# Side-chain swaps in an antibody against a DUF370 protein

Our target is a DUF370 domain-containing protein from a Clostridiaceae bacterium.

Target sequence: MAMYVNIGADIVMSAKNIIGVFDLDLLSAESVQPTNLKLLKMYEDSGFLHIIGDKIPRMAVLTLTGVWLSPLSPETLRQRLEKS

Starting antibody Fv, numbered sequentially along each chain: VH: EVQLQESGPSLVKPSQTLSLTCSVTGDSVTSTYWSWIRKFPGNKLEYMGYIYYDGYTYYHPSLKSRISITRDTSKNQHYLQLSSVTTEDTATYYCANSGFDYWGEGTLVTVSA VL: DIVLTQSPATLSVTPGDSVSLSCRASQSVRVFLHWYQQKSHESPRLLIKYASLLESGIPSRFSGSGSGTDFTLSINSVETEDFGMYFCQQSLTLPKTFGGGTKLEIK

Co-folded model of the target and the binder:
Amino acid sequence: MAMYVNIGADIVMSAKNIIGVFDLDLLSAESVQPTNLKLLKMYEDSGFLHIIGDKIPRMAVLTLTGVWLSPLSPETLRQRLEKS
Amino acid sequence: EVQLQESGPSLVKPSQTLSLTCSVTGDSVTSTYWSWIRKFPGNKLEYMGYIYYDGYTYYHPSLKSRISITRDTSKNQHYLQLSSVTTEDTATYYCANSGFDYWGEGTLVTVSA
Amino acid sequence: DIVLTQSPATLSVTPGDSVSLSCRASQSVRVFLHWYQQKSHESPRLLIKYASLLESGIPSRFSGSGSGTDFTLSINSVETEDFGMYFCQQSLTLPKTFGGGTKLEIK
Repeated sequence: MAMYVNIGADIVMSAKNIIGVFDLDLLSAESVQPTNLKLLKMYEDSGFLHIIGDKIPRMAVLTLTGVWLSPLSPETLRQRLEKS
Repeated sequence: EVQLQESGPSLVKPSQTLSLTCSVTGDSVTSTYWSWIRKFPGNKLEYMGYIYYDGYTYYHPSLKSRISITRDTSKNQHYLQLSSVTTEDTATYYCANSGFDYWGEGTLVTVSA
Repeated sequence: DIVLTQSPATLSVTPGDSVSLSCRASQSVRVFLHWYQQKSHESPRLLIKYASLLESGIPSRFSGSGSGTDFTLSINSVETEDFGMYFCQQSLTLPKTFGGGTKLEIK
């Protein structure tokens, strides 16, 4: 496992801080929306929802410092974690 | 609850710097993002940028050369500076918290010779 | 920048009517679309977060729906206090952007 990983838009963090990665399309799917919407609102209201850049995000990265909306795919991040 | 109040001069001459203060009061919520938004005549809203609790800032690309957002945590205040203003900067300026559920009352700034 | 286009620009209605306001995004914003009301001489008031979550204290006659690029704010049985401007806003990408607004006015 890499000590540090770029999670998109030149945001680098310790891999130990990553709790989970979620496909943003699946997280937004209507069948699970009410719970996910409330969770997103909770993170936003506390100031722990982070938008990394101007590109359309593809994943949400749950970390010790909050949720990061990244343009990388979950598969790309997984590959980066494996290669280092 | 959280209350926000903008203050500063209501009239600024072209080429000068517009300077506004957002004062935050009320129960403790530590919003970690503080934003500035302006509303032009004709009801167009523009997001100007934010300051994060660690001092990191984001600025709208169209304003990046002219804008500065800073803070004084000991006073619970955030500041907007917009340099080299023109009449197109005439707007009502608001500050808001992370989720935009709390807004200041807004302050009209007119840029006029 | 993601452009949000609101329609119609003006809705003239009688109290008691039910209305729908449209917001269309130039790119998918998924569910990161929020609705605000602004009355004359007041600050914007958050109504709906994430397309469909009604904010605390907002009357249940307000509801929101949609995802992706097409969003709707519905007001069931408009009351006199509902007249004013309505804005949508996206928070998926920076810069955050607002729609041009819909004015809800008395007929």

Every structure and outcome we discuss is computed rather than measured.

## Light-chain R30L and F32M

We begin in CDR-L1. Light-chain Arg30 touches target Leu24, forms a salt bridge with Asp25 and hydrogen-bonds to the Pro57 backbone. Light-chain Phe32 rests on target Leu24, Leu40 and Leu69.

In the R30L and F32M variant, the predicted interaction is greatly weakened, so we keep the starting design. No reliable bound structure emerges. Losing both a charge pair and an aromatic ring may be too much.

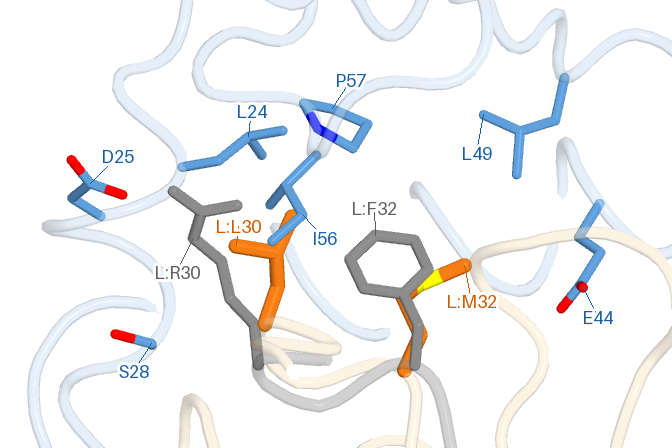
Light-chain R30L and F32M near target Leu24, Asp25 and Pro57, with old side chains gray, new ones orange and target residues blue. The close-ups each come from a single predicted structure, whose polar contacts are dashed; the discussion ignores those that don't recur across predictions.

## Heavy-chain Y52D and light-chain L92Q

Heavy-chain Tyr52 lies against target His50, and light-chain Leu92 against target Pro57.

Predicted binding after Y52D and L92Q deteriorates sharply, and we drop both. Again the antibody cannot be placed with confidence. Polar groups probably replace these packing surfaces poorly, though either swap could be responsible.

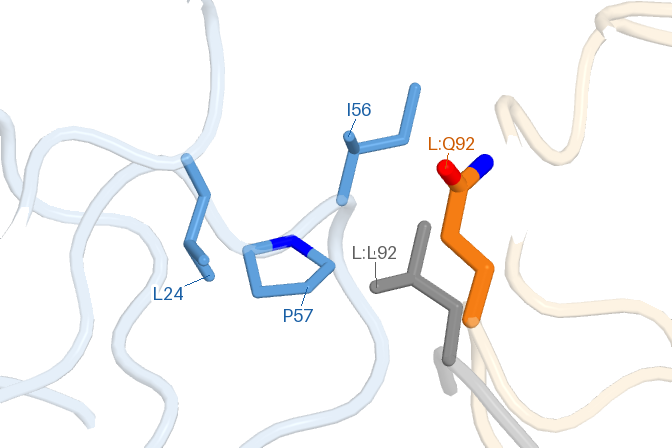
Light-chain L92Q beside target Leu24, Ile56 and Pro57.

## Light-chain Y50F and L92I

Light-chain Tyr50 covers Leu37, Leu40 and Lys41 on a target helix and hydrogen-bonds to Glu44. Light-chain Leu92 still meets target Pro57.

Predicted affinity with Y50F and L92I improves, making this the best design so far. Phe50 loses the hydrogen bond but touches all four residues. Ile92 keeps Pro57, and light-chain Leu94 gains a backbone-to-backbone hydrogen bond with target Gly53. Perhaps the branched isoleucine settles CDR-L3 against the target.

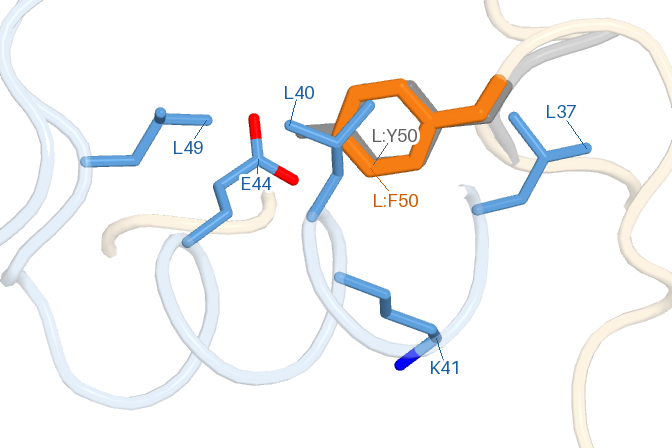
Light-chain Y50F beside target Leu37, Leu40, Lys41 and Glu44.

## Heavy-chain V29I and light-chain F50Y

Heavy-chain Val29 makes no lasting target contact, while light-chain Phe50 sits on the helix we just saw.

Carrying V29I and F50Y, the modelled complex appears about as stable as the best design so far, which we retain. Ile29 also makes no lasting contact, and Tyr50 recovers its bond to target Glu44. The hydroxyl therefore seems optional, hinting that L92I drove the previous gain.

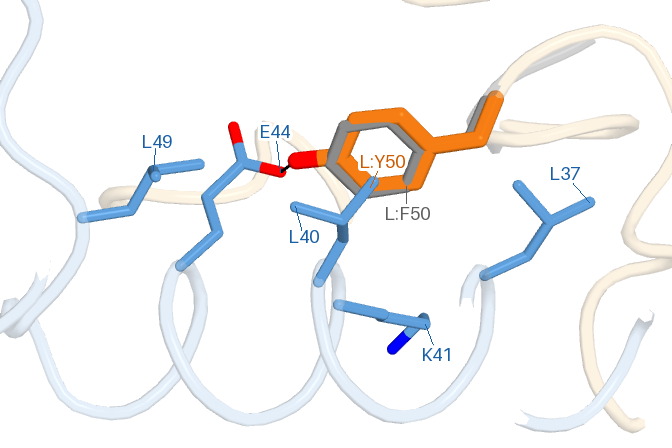
Light-chain F50Y beside target Leu37, Leu40, Lys41 and Glu44.

## Heavy-chain Y52Q and S98D

Heavy-chain Tyr52 now hydrogen-bonds to the target's Gly47 backbone as well as touching His50. Heavy-chain Ser98 grazes target Glu44, Asp45 and Gly47.

Y52Q and S98D leave a much weaker predicted binder, and we discard them. Gln52 holds no steady contact, and heavy-chain Tyr33 loses its packing on target Gly47 and His50. Asp98 brings negative charge near target Glu44, so repulsion may compound the lost packing.

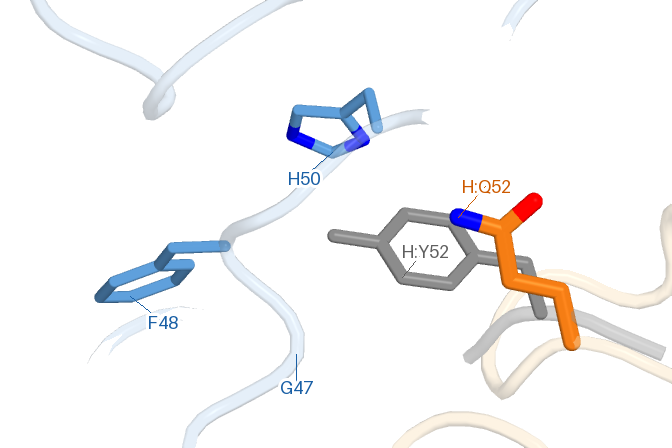
Heavy-chain Y52Q near target Gly47, Phe48 and His50.

## Heavy-chain Y52M and D101N

This step pairs the same Tyr52, on target Gly47 and His50, with heavy-chain Asp101, which sits near the like-charged target Asp45.

Introducing Y52M and D101N is predicted to leave binding intact, and neither is carried forward. Met52 only brushes His50, Asn101 only brushes Asp45, and heavy-chain Ser98 gains a hydrogen bond to the target's Glu44 backbone. Methionine may be an adequate nonpolar substitute, or relief of repulsion may offset its cost.

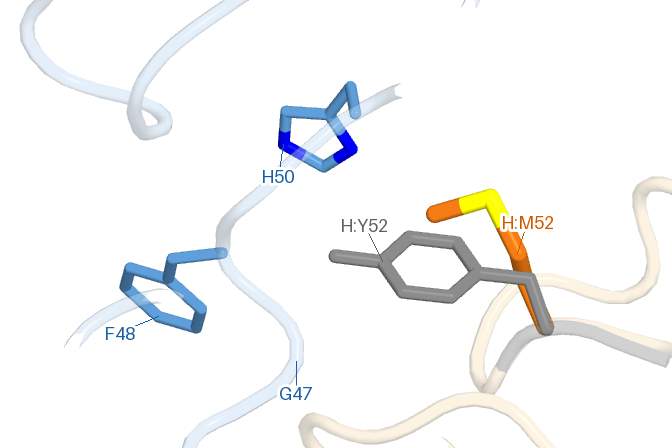
Heavy-chain Y52M near target Gly47, Phe48 and His50.

## Heavy-chain Y33E and Y52H

Heavy-chain Tyr33 and Tyr52 share target Gly47 and His50. Tyr33 lies against both and hydrogen-bonds to the histidine.

In the Y33E and Y52H variant, the computed interaction is severely weakened, so both tyrosines stay. His52 keeps the bond to Gly47 but loses His50, and Glu33 makes no steady contact. Leaving His50 uncovered is a plausible cause.

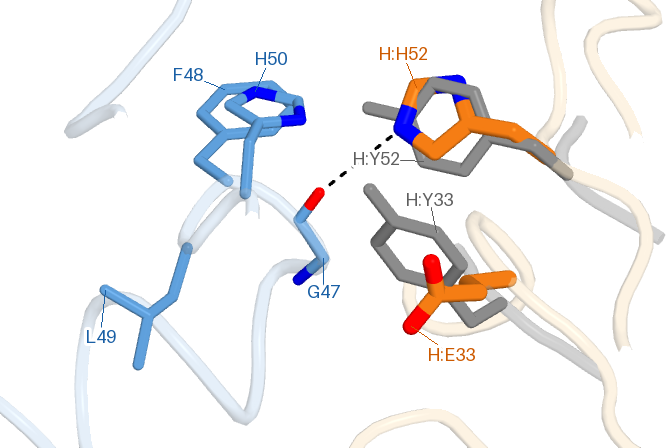
Heavy-chain Y33E and Y52H around target Gly47 and His50.

## Heavy-chain S31L and light-chain F32V

Heavy-chain Ser31 has no consistent target partner. Light-chain Phe32 rests on target Leu40 and Leu69.

Expected binding after S31L and F32V deteriorates markedly, and we set them aside. No trustworthy complex emerges. Both variants lacking Phe32 have now fared badly, suggesting that these leucines favor a broad ring, although each variant carries a second swap.

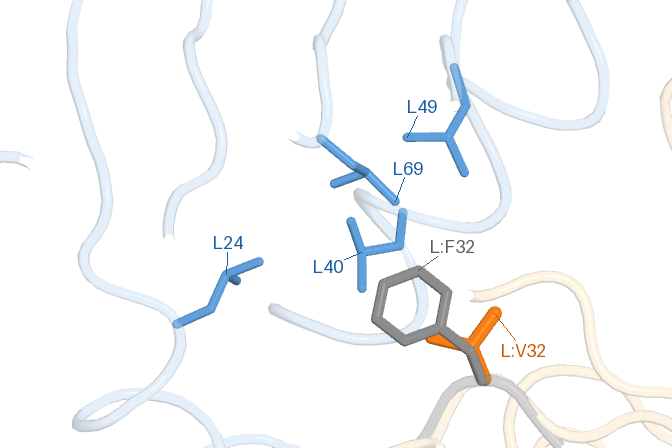
Light-chain F32V near target Leu24, Leu40, Leu49 and Leu69.

## Light-chain S28T and S52L

Here we have two marginal contacts: light-chain Ser28 skims target Ile56, and light-chain Ser52 skims target Leu37.

With S28T and S52L, predicted affinity improves on the best design so far, and we carry both forward. Thr28 remains marginal, but Leu52 packs against Leu37. Light-chain Ser67 now touches target Ala29 and hydrogen-bonds to its backbone, while light-chain Arg30 gains a bond to the target's Leu24 backbone. Added hydrophobic contact is the likeliest explanation, though neither swap is tested alone.

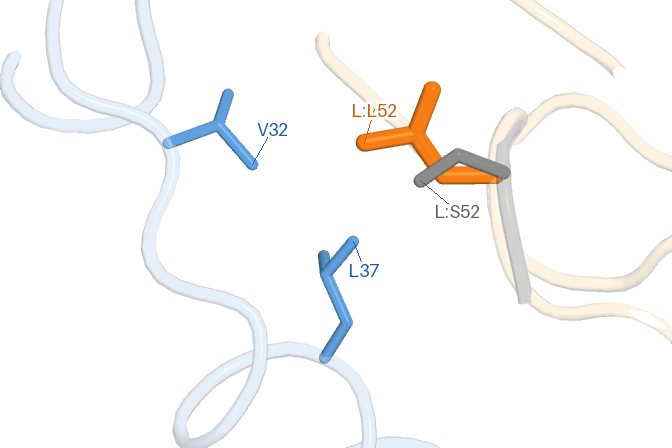
Light-chain S52L near target Val32 and Leu37.

## Light-chain F50R and L53T

Both residues face the target helix, light-chain Phe50 on Leu37, Leu40, Lys41 and Glu44, and light-chain Leu53 on Leu37, Lys38 and Lys41.

Carrying F50R and L53T, the modelled complex appears far less stable, so we keep neither. Its arrangement is too uncertain to read contacts from. Presumably the leucines and lysine stems need nonpolar cover, and arginine may also clash electrostatically with Lys41.

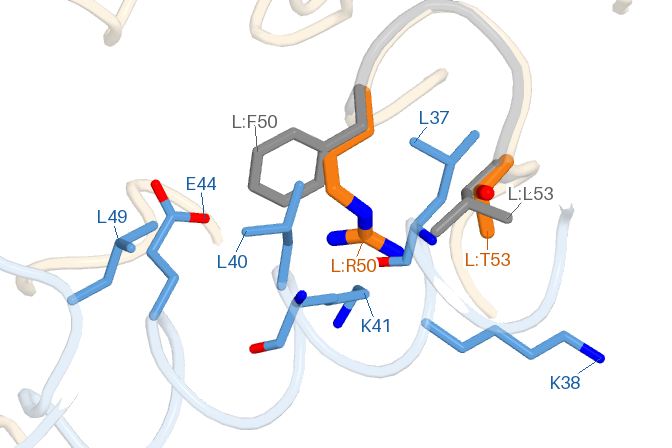
Light-chain F50R and L53T, laid onto the earlier design's pose, beside target Leu37, Lys38, Leu40, Lys41 and Glu44.

## Light-chain T28E and L94M

Light-chain Thr28 grazes target Ile56. Light-chain Leu94 packs against target Ile51 and pairs its backbone with Gly53.

T28E and L94M leave a far weaker predicted binder, and both are dropped. Yet Met94 keeps both contacts, and Glu28 merely brushes target Ser28 and Ile56. The contacts do not explain this loss.

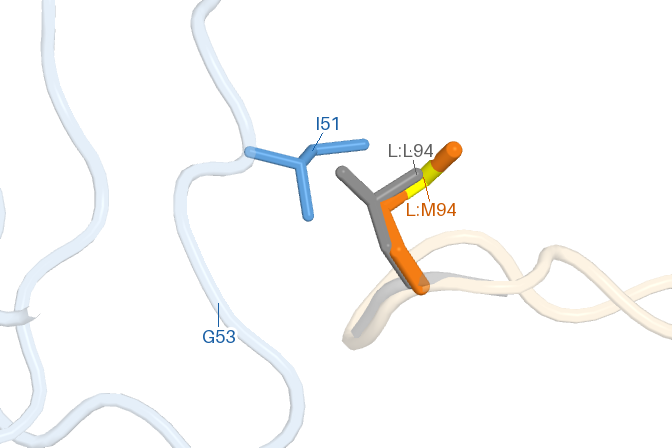
Light-chain L94M beside target Ile51 and Gly53.

## Heavy-chain Y33L and light-chain L94T

We return to heavy-chain Tyr33, on target Gly47 and His50, and light-chain Leu94, on target Ile51 and Gly53.

Introducing Y33L and L94T is predicted to lower binding, so we move on without them. Thr94 keeps its contacts and adds a hydrogen bond to the Gly53 backbone. Leu33, however, loses His50 and scarcely reaches Gly47. As with glutamate there, the missing tyrosine contacts may be the cost.

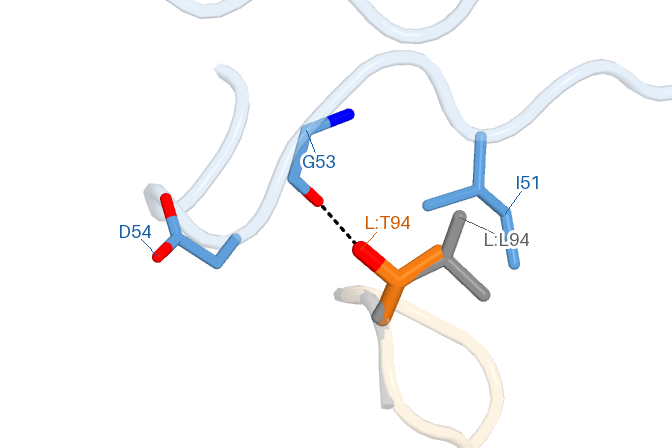
Light-chain L94T beside target Ile51, Gly53 and Asp54.

## Light-chain R30N and L53W

Light-chain Arg30 packs against target Leu24 and Asp25, forms a salt bridge with Asp25, and hydrogen-bonds to the Leu24 and Pro57 backbones. Light-chain Leu53 covers target Leu37, Lys38 and Lys41.

In the R30N and L53W variant, the predicted interaction is much weaker, and we reject the pair. Asn30 retains only the Leu24 bond, while Trp53 and light-chain Phe50 both lose Leu37. Asparagine probably lacks the necessary reach and charge, and tryptophan may fit the helix poorly.

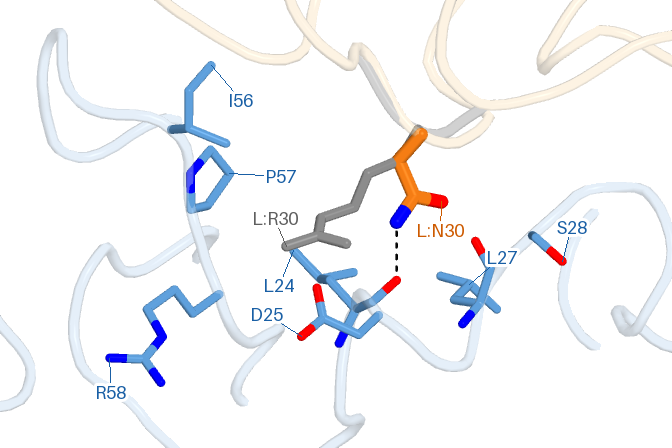
Light-chain R30N near target Leu24, Asp25 and Pro57.

## Light-chain S91G and I92F

In CDR-L3, light-chain Ser91 lightly touches target Glu44, Ile51 and Leu69. Light-chain Ile92 lies on target Ile56 and Pro57.

Predicted binding after S91G and I92F improves, giving a new best design so far. Phe92 trades Ile56 for Leu24 and keeps Pro57, while Gly91 stays marginal. Light-chain Arg30 moves a backbone hydrogen bond from target Pro57 to Asp25, and light-chain Leu52 gains target Ala29. The ring may bridge two hydrophobic residues, with glycine perhaps making room.

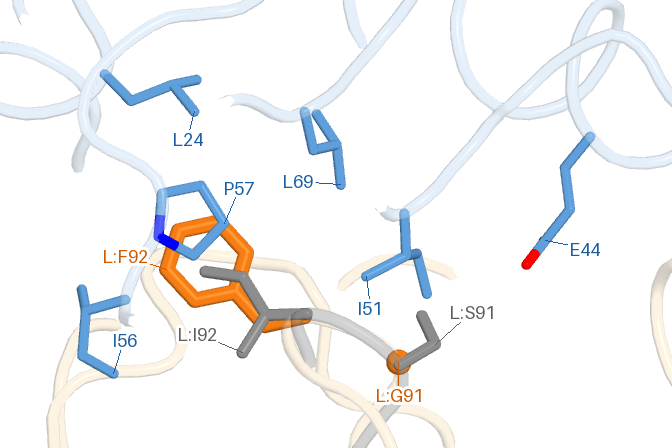
Light-chain S91G and I92F among target Leu24, Ile51, Ile56, Pro57 and Leu69.

## Light-chain L53F and T93V

Light-chain Leu53 still covers target Leu37, Lys38 and Lys41, and light-chain Thr93 touches target Asp54 and Ile56.

With L53F and T93V, predicted affinity declines steeply, and we keep neither. Both new residues retain their partners. Elsewhere, heavy-chain Tyr52 and light-chain Arg30 lose hydrogen bonds to the target's Gly47 and Asp25 backbones, respectively. A small shift in docking may be involved, but the local contacts offer no explanation.

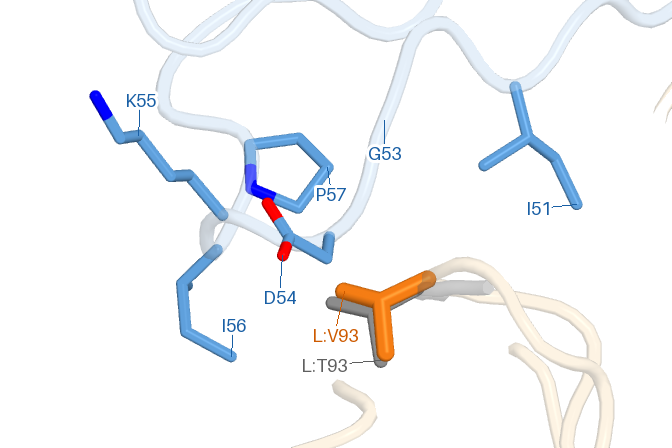
Light-chain T93V near target Asp54 and Ile56.

## The resulting design

The best design overall carries light-chain S28T, Y50F, S52L, S91G and L92F, with the heavy chain unchanged. Its interface is confidently modelled, and it is predicted to bind far better than the starting antibody.

Final sequence: VH: EVQLQESGPSLVKPSQTLSLTCSVTGDSVTSTYWSWIRKFPGNKLEYMGYIYYDGYTYYHPSLKSRISITRDTSKNQHYLQLSSVTTEDTATYYCANSGFDYWGEGTLVTVSA VL: DIVLTQSPATLSVTPGDSVSLSCRASQTVRVFLHWYQQKSHESPRLLIKFALLLESGIPSRFSGSGSGTDFTLSINSVETEDFGMYFCQQGFTLPKTFGGGTKLEIK

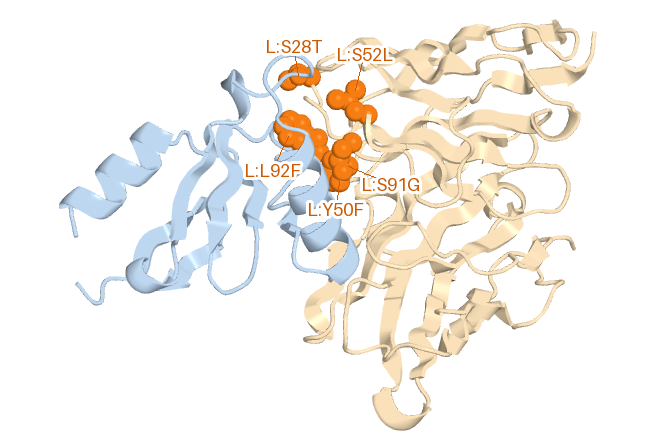
The whole final complex, with the target pale blue, the binder pale orange and side chains that differ from the start as orange spheres.

## What this target wants

The predictions favor nonpolar cover over the target's Leu37 to Lys41 stretch, supplied by the light chain: phenylalanine at 32, phenylalanine or tyrosine at 50, and leucines at 52 and 53. They also favor light-chain Phe92, alongside Gly91, against target Leu24 and Pro57, and light-chain Leu94 against target Ile51.

Charge appears useful where it finds a partner. Light-chain Arg30 pairs with target Asp25, while light-chain Lys49 and Glu55, never swapped, pair with target Glu44 and Lys41. On the heavy chain, the predictions favor Tyr33 over target Gly47 and His50, supported by Tyr52, although methionine at 52 is tolerated alongside D101N.

They disfavor shortening light-chain Arg30, putting aromatic rings at light-chain 53, replacing packing residues with charged or strongly polar ones, and adding acid near target Glu44. Since every step combines two swaps, these preferences for individual positions remain inferences.